# A minibinder for DinB

The target is the damage-inducible protein DinB from Planctomycetota.

Target sequence: MNPADPVWVQLAHDRWASRNVFAACAGVGEAVLHRRFEMGLGSLHDTAVHIVGALRLWTDVLAMRPGRPWIDGAPRRTPGELMEILGEAAGDLSAHAWDGPMDQWLERERLGTVHRYTRAVVIAHVTTHGMHHRAQMLNMLRHAGVSPLPHSSVVEWGRAGCPG

Starting binder: SESDIKFTEEEKERIMKKAEKEIAMLEKLYKKDPGNEEVKSILEYLQELRDRLDKEPNDDNAHKLKKFLQSILDV

In silico complex, binder last:
Amino acid sequence: MNPADPVWVQLAHDRWASRNVFAACAGVGEAVLHRRFEMGLGSLHDTAVHIVGALRLWTDVLAMRPGRPWIDGAPRRTPGELMEILGEAAGDLSAHAWDGPMDQWLERERLGTVHRYTRAVVIAHVTTHGMHHRAQMLNMLRHAGVSPLPHSSVVEWGRAGCPG
Amino acid sequence: SESDIKFTEEEKERIMKKAEKEIAMLEKLYKKDPGNEEVKSILEYLQELRDRLDKEPNDDNAHKLKKFLQSILDV
């Protein structure tokens, strides 16, 4: 726990917020979990998998290791399985976020082009990417009649003492 | 809800055409680097979704392919 470190704050909040939103999916039933929406990846399930896929991809970049296979909505996962892969990916991200200094340049080959970003930029990207897709999932949950919505605010988390 | 998302035949054709373009690009990348597990897995799933829509051109298959194509750009 290092609440004075902005990197720790970003990663710890991202993990907590994603767990809350994924946990809300456990109560909605199979039909709602796969209901089609015109946002995110088209469903709660597929958007959740995409959040985890990005965590995995960017962790491989932070760890300077070969990219793992991309994960997608097949096979369909239960809420428990979604929570499990989230926990594994978030733990892996935390384990590699500080493998080098924040101004270290990292490389990723994408579609035949090598892209470069600092470690700080990668961390900021993966956590804001998580926020972007959580907002879409929250909107799906709201449209599905979930009330109250799971908590995801950074300041609410901070006031609660940065819970794990 | 699920039933509110509909695609015309023209929209399904446009989705198929975009999918074929992305598949062709990914096949080229995979040929250059067959050990790239990320490209391999993306290519295989995109081909699966394309094949599903071709066999069963319903709204569910069109929607899933459309959203996956968008996700390739948003990681």

All structures and binding outcomes here are computed predictions, with no affinity measurements behind them.

## Helices 2 and 3

The first variant swaps binder Lys67 to Gln, in helix 3. The starting design cannot be placed reliably on the target, so the lysine has no known partners. Predicted binding is reduced. The variant has no dependable pose either, leaving no contacts to explain the drop. The start remains the incumbent, the best design so far, on which each new variant is built.

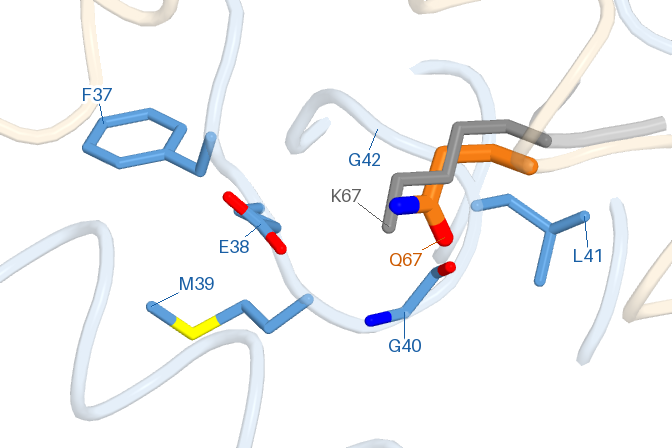
Binder Lys67 to Gln near target residues Phe37 to Gly42, with the old side chain gray, the new one orange and the target blue. Here and below, any dashes link polar atoms that lie close in one sampled model; only those that persist from model to model count as bonds in the text.

Next come binder Tyr30 to Lys in helix 1, with Glu37 to Leu and Ile42 to Met in helix 2, again without known contacts. This variant ranks far better and becomes the incumbent. A defined pose emerges, with Leu37 against target Pro69 and Met42 against target Trp70, while Lys30 finds no lasting partner. Covering those rings with nonpolar side chains plausibly helps, though no single swap can take the credit.

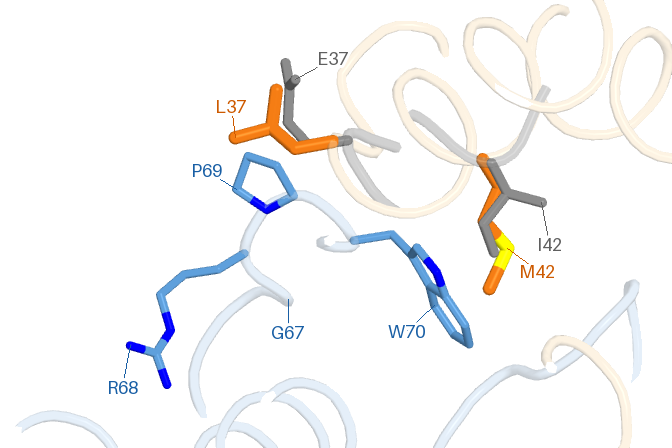
Binder Glu37 to Leu and Ile42 to Met beside target Pro69 and Trp70.

## The C-terminus and the target's Gly40 loop

Binder Leu73 to Gln is paired with Val75 to Asn. Leu73 only grazes target Arg110. Val75, the terminal residue, nestles among target His50, Ala54, Leu57 and Trp70, its backbone hydrogen-bonded to target Trp58 and His125. Predicted binding falls sharply. Gln73 still grazes the arginine, but Asn75 keeps only glancing contacts, and binder Asp74 loses its backbone bond to target His50. A polar amide probably suits this largely nonpolar pocket poorly.

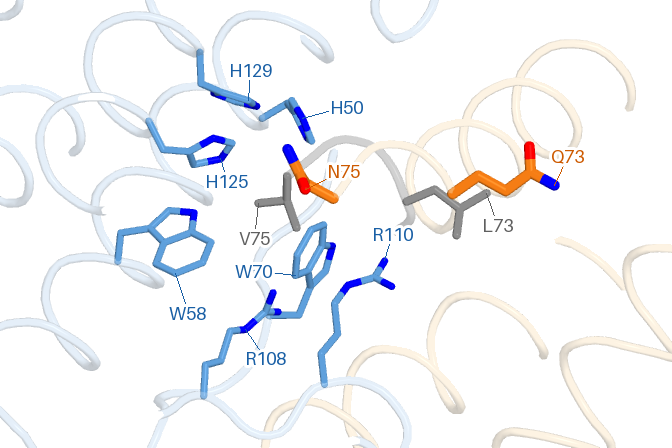
Binder Val75 to Asn and Leu73 to Gln near target His50, Trp58, Trp70 and Arg110.

Another variant combines binder Ile5 to Phe and Lys67 to Ile. Ile5 lies along target Arg36, Phe37 and Glu38; Lys67 bonds to the backbone of target Glu38 and Gly40 and leans on target Leu41 and Gly42. Predicted binding is essentially unchanged, and the incumbent stays. Phe5 keeps the same partners, while Ile67 retains only the leucine. New contacts from binder Met25 and Leu26 to target Leu111 may offset the lost hydrogen bonds.

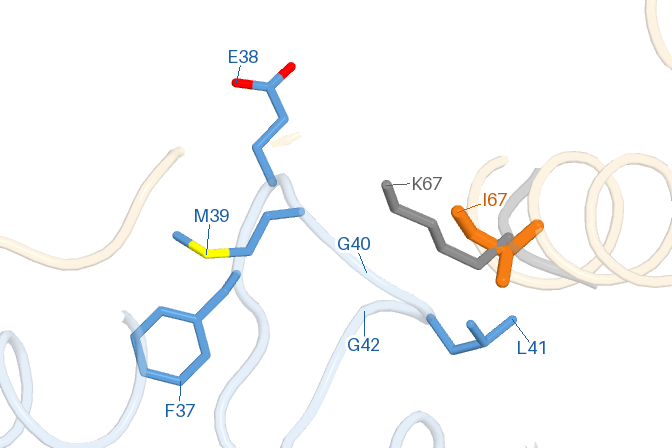
Binder Lys67 to Ile beside target Glu38, Gly40, Leu41 and Gly42.

Binder Gln70 to Lys, Asp74 to Tyr and Val75 to Leu go in together. Gln70 bonds to the backbone of target Gly40, Asp74 uses its own backbone to reach target His50 and His129, and Val75 occupies the pocket. The result ranks far worse, with no reliable pose. Leucine may fit the pocket badly, but either companion swap could be responsible.

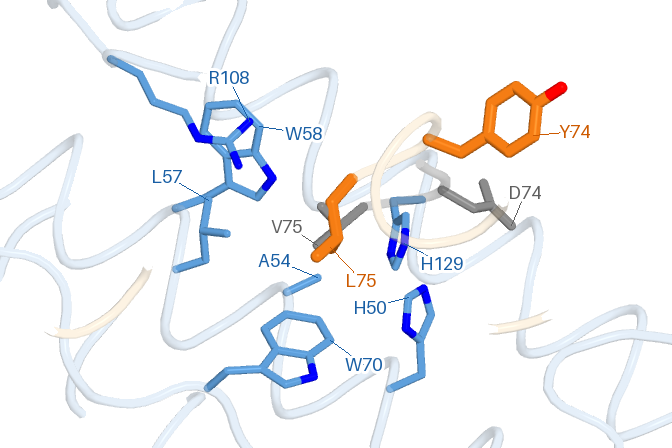
Binder Val75 to Leu and Asp74 to Tyr near target His50, Leu57, Trp70 and His129.

The next set is binder Leu37 to Met, Ile72 to Leu and Val75 to Pro. Leu37 covers target Pro69, Ile72 brushes target Trp70 and Arg110, and Val75 sits in its pocket. Predicted binding is greatly reduced, and the pose becomes uncertain. The first two swaps are chemically mild, so suspicion falls on proline, which could distort the terminal backbone that bonds to the target.

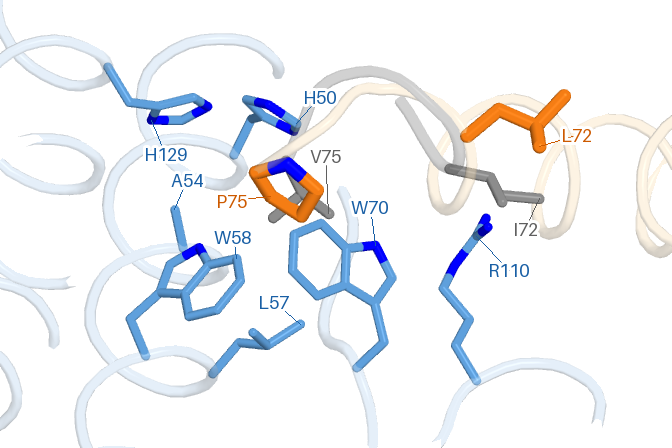
Binder Val75 to Pro and Ile72 to Leu near target His50, Trp58, Trp70 and Arg110.

## Helix 2 and the target's Trp70 loop

Binder Leu26 to Gln accompanies Tyr45 to Lys. Leu26 makes slight contact with target Leu111, and Tyr45 rests on target Asp72 and Ala74. The pair ranks far worse, without a trustworthy pose. Although lysine might seem a good partner for the aspartate, both swaps give up hydrophobic surface, which may support the helical bundle as well as the interface.

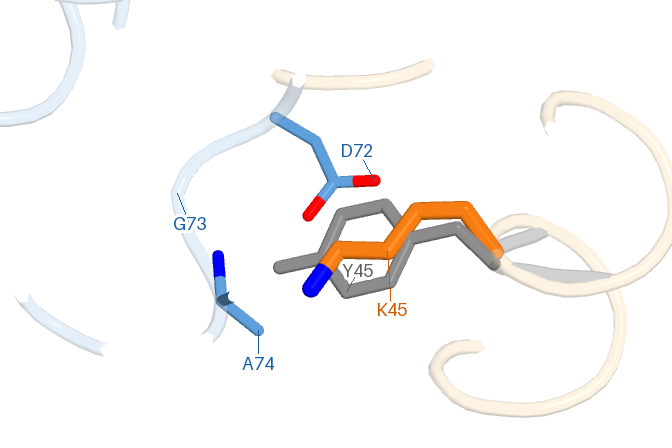
Binder Tyr45 to Lys, overlaid on the incumbent's pose, near target Asp72, Gly73 and Ala74.

Then come binder Glu38 to Ser, Gln70 to Tyr and Val75 to Ala. Glu38 forms a salt bridge with target Arg108, Gln70 holds the backbone of target Gly40, and Val75 fills the pocket. Again predicted binding drops steeply, and no firm placement emerges. Serine cannot make the salt bridge and alanine would underfill the pocket, but the effects cannot be separated.

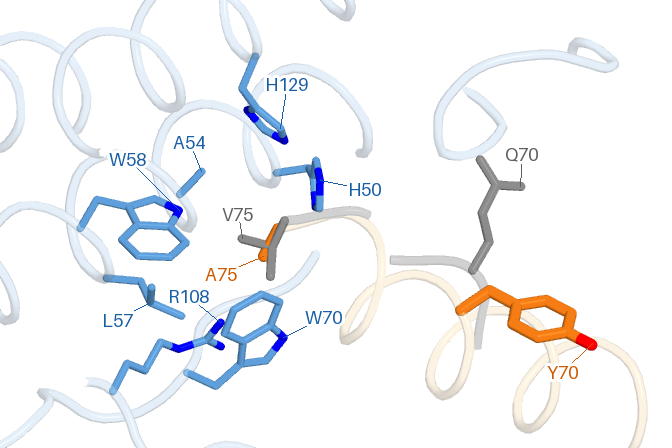
Binder Val75 to Ala and Gln70 to Tyr, with target His50, Ala54, Leu57 and Trp70.

Binder Tyr45 to Ile is tried alone, replacing the ring that lies on target Asp72 and Ala74. Predicted binding is improved, and Ile45 joins the incumbent. The isoleucine keeps the aspartate contact and trades the alanine for target Trp70. Binder Ile72 also settles against that tryptophan, and binder Glu38 gains a hydrogen bond to it. The smaller, branched side chain appears to let the binder close more snugly around the indole.

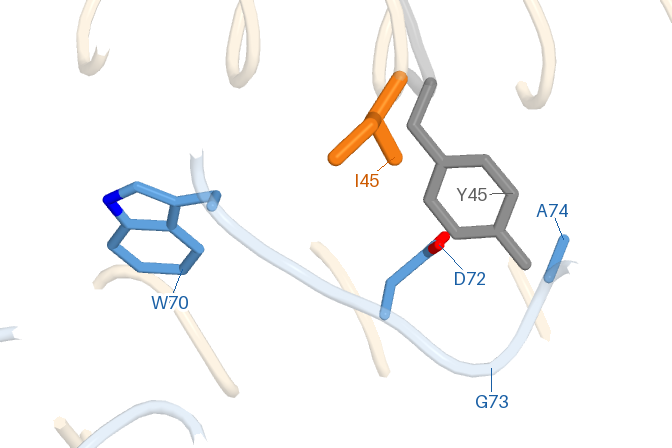
Binder Tyr45 to Ile beside target Trp70, Asp72 and Ala74.

On that background come binder Glu38 to Ser, Met42 to Tyr and Lys67 to Gln. Glu38 engages target Trp70 and Arg108, Met42 lies on the same tryptophan, and Lys67 grips the target's Gly40 loop. This combination ranks far worse and cannot be docked with confidence. Losing the salt bridge and crowding the tryptophan are both plausible causes.

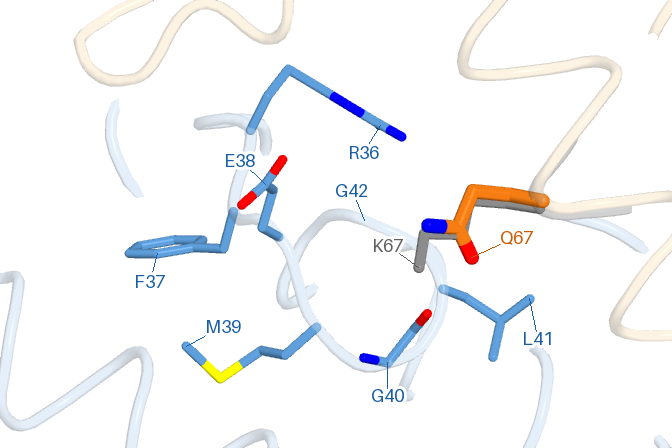
Binder Lys67 to Gln beside target residues Arg36 to Gly42.

Three side chains shrink next: binder Leu29 to Val, Leu37 to Val and Ile72 to Ala. They contact, respectively, target Leu111 and Gly112, target Pro69, and target Trp70. Predicted binding is reduced. Val29 keeps only the leucine, Val37 touches target Arg68 as well as the proline, and Ala72 leaves the tryptophan while its backbone bonds to target Arg110. Thinner nonpolar cover may be the cost, along with binder Asp33 approaching the like-charged target Glu109.

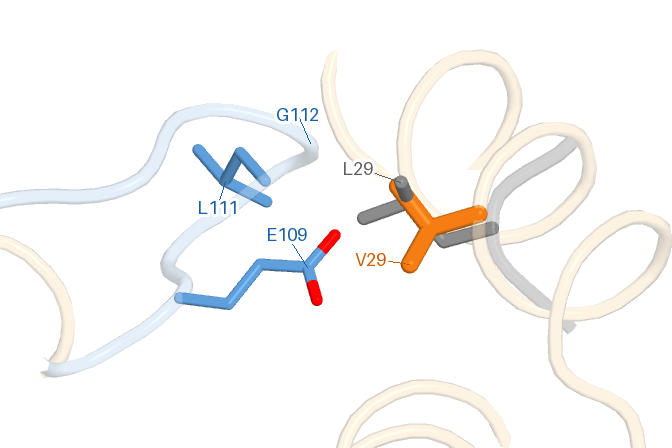
Binder Leu29 to Val near target Glu109, Leu111 and Gly112.

Binder Leu37 to Trp and Ser41 to Trp add bulk. Both original residues touch target Pro69, and the serine also bonds to the backbone of target Trp70. The variant ranks far worse, with no credible pose. Two indoles a helical turn apart are probably too much for such a close approach, and the serine hydroxyl is gone.

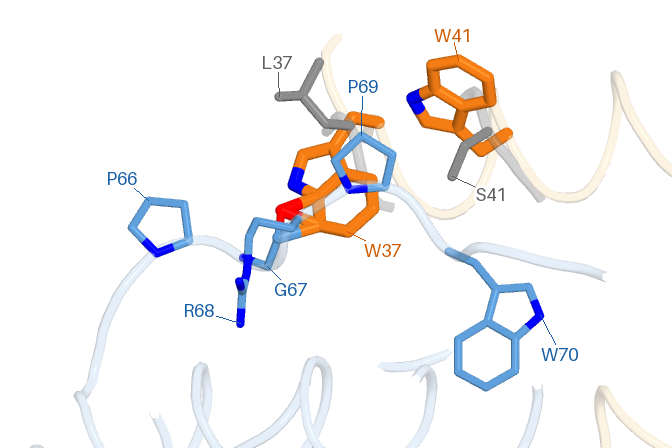
Binder Leu37 to Trp and Ser41 to Trp beside target Arg68, Pro69 and Trp70.

## The N-terminal region and target Arg36

Binder Ile5 to Val, Leu37 to Phe and Asp60 to Glu are combined. Ile5 spans target Arg36 through Glu38, Leu37 covers target Pro69, and Asp60 forms a salt bridge with target Arg36. There is a large fall in predicted binding. Val5 no longer reaches Arg36, Phe37 of the binder stays on the proline, and Glu60 shifts its salt bridge to target Arg76, while binder Asp4 pairs with Arg36. These modest rearrangements do not readily explain so large a loss.

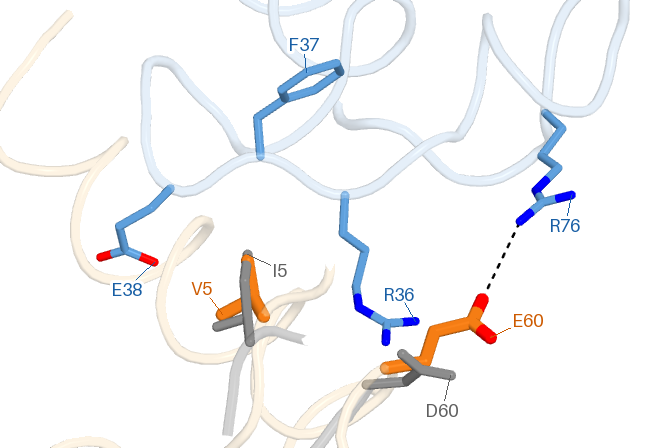
Binder Ile5 to Val and Asp60 to Glu near target Arg36, Phe37, Glu38 and Arg76.

Binder Lys17 to Glu reverses a charge on helix 1, at a position with no persistent target contact. It ranks far worse, and the pose is no longer secure. Interface contacts offer no explanation; an effect on the binder's fold or overall charge is possible.

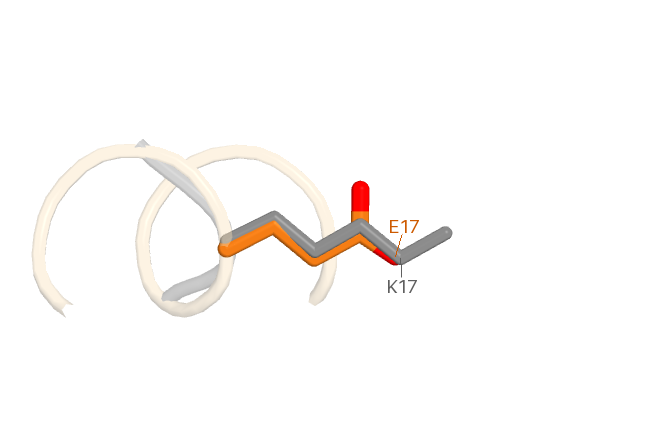
Binder Lys17 to Glu, overlaid on the incumbent's pose, with no target residue near enough to draw.

## Around the end of helix 3

Binder Val75 to Arg is a lone swap in the pocket lined by target His50, Ala54, Leu57 and Trp70. Predicted binding is reduced. Arg75 still touches the leucine and tryptophan, but loses the histidine and alanine contacts and the backbone bond to target Trp58. Its positive charge also sits near target Arg108 and Arg110, so both poorer fit and repulsion probably count against it.

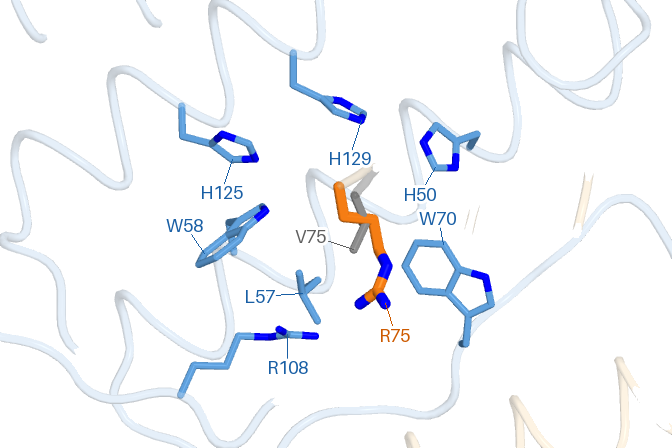
Binder Val75 to Arg among target His50, Leu57, Trp70, Arg108 and Arg110.

Binder Ile72 to Val trims one carbon from a side chain resting on target Trp70. The ranking hardly moves, and the incumbent keeps Ile72. Valine only skims target Trp70 and Leu111. Binder Glu38 loses its hydrogen bond to the tryptophan while binder Ser41 moves against it, suggesting some tolerance in how that residue is surrounded.

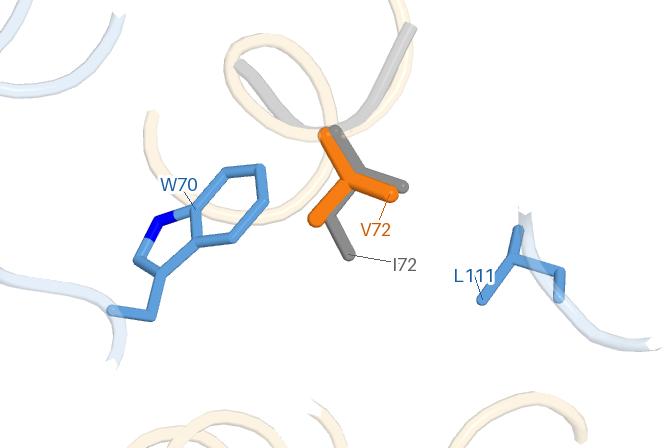
Binder Ile72 to Val near target Trp70 and Leu111.

Binder Leu37 to Ala and Met42 to Gln alter the residues covering target Pro69 and Trp70. Predicted binding is much reduced. Both replacements keep their partners, but alanine offers less surface and glutamine is polar. Simply touching these rings seems insufficient; the amount of nonpolar contact probably matters.

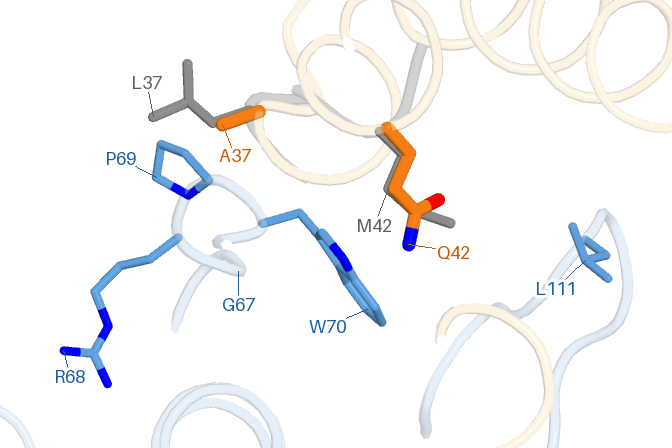
Binder Leu37 to Ala and Met42 to Gln beside target Pro69 and Trp70.

Binder Gln70 to Tyr, now by itself, replaces the amide bonded to the backbone of target Gly40. It ranks far worse. The tyrosine leans on target Leu41 without that bond, and binder Ile5 loses its hold on target Arg36, Phe37 and Glu38. The ring seems to shift the binder away from this loop, which may also have hurt the earlier variant carrying it.

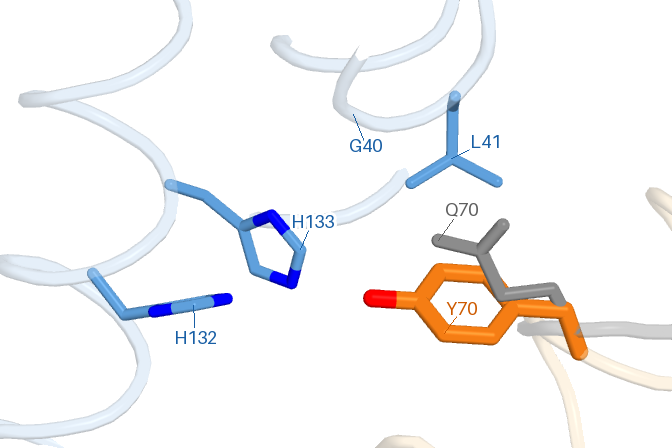
Binder Gln70 to Tyr near target Gly40, Leu41, His132 and His133.

## Helix 1 and target Leu111

Binder Phe7 to Tyr comes with Met25 to Leu. Phe7 has no regular target partner, and Met25 just brushes target Leu111. Predicted binding is improved, making this the incumbent. Tyr7 likewise makes no lasting contact, but Leu25 sits properly against the target leucine. Binder His63 gains a bond to the backbone of target Gly42, and binder Ser71 meets target Leu41. Better leucine packing is a reasonable explanation, though the two swaps are not tested separately.

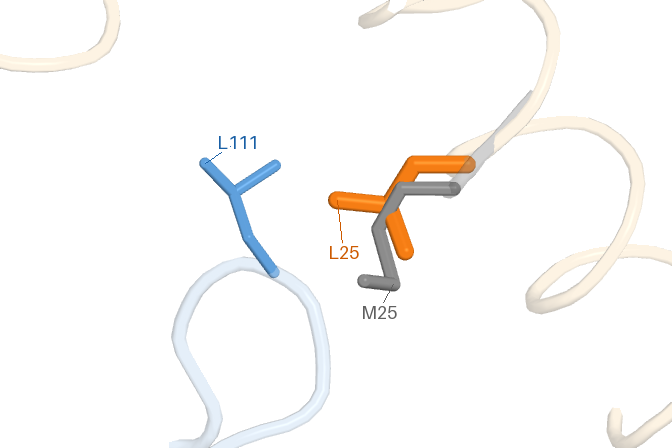
Binder Met25 to Leu beside target Leu111.

## The interface as a whole

That variant is the best overall. It ranks far better than the start and has a confidently predicted interface, carrying Phe7 to Tyr, Met25 to Leu, Tyr30 to Lys, Glu37 to Leu, Ile42 to Met and Tyr45 to Ile.

Final binder: SESDIKYTEEEKERIMKKAEKEIALLEKLKKKDPGNLEVKSMLEILQELRDRLDKEPNDDNAHKLKKFLQSILDV

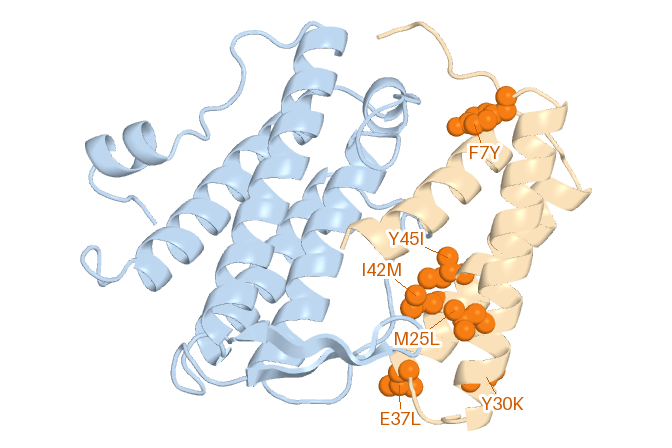
The final complex, with the target pale blue, the binder pale orange and side chains that differ from the start as orange spheres.

The predictions favor medium-sized nonpolar side chains around target Pro69 and Trp70: binder Leu37, Met42 and Ile45, supported by Phe68 and a small, hydrogen-bonding Ser41. Binder Leu25, Leu29 and Ile72 cover target Leu111, with valine tolerated at position 72. The pocket by target Ala54 and Leu57 appears best served by binder Val75, with the terminal backbone free to form hydrogen bonds.

Polar contacts complete the modelled site. Binder Gln70, His63 and Lys67 bond to the target backbone from Phe37 to Gly42, with binder Ile5 alongside; the lysine seems more negotiable than the glutamine. Binder Glu38 and Asp60 pair with target Arg108 and Arg36, though neither salt bridge is tested in isolation.

Single swaps argue against arginine at binder position 75, tyrosine at 70 and glutamate at 17. Less directly, the predictions discourage bulky aromatics at binder positions 37, 41 and 42, and small or polar replacements for the side chains covering the target's proline and tryptophan.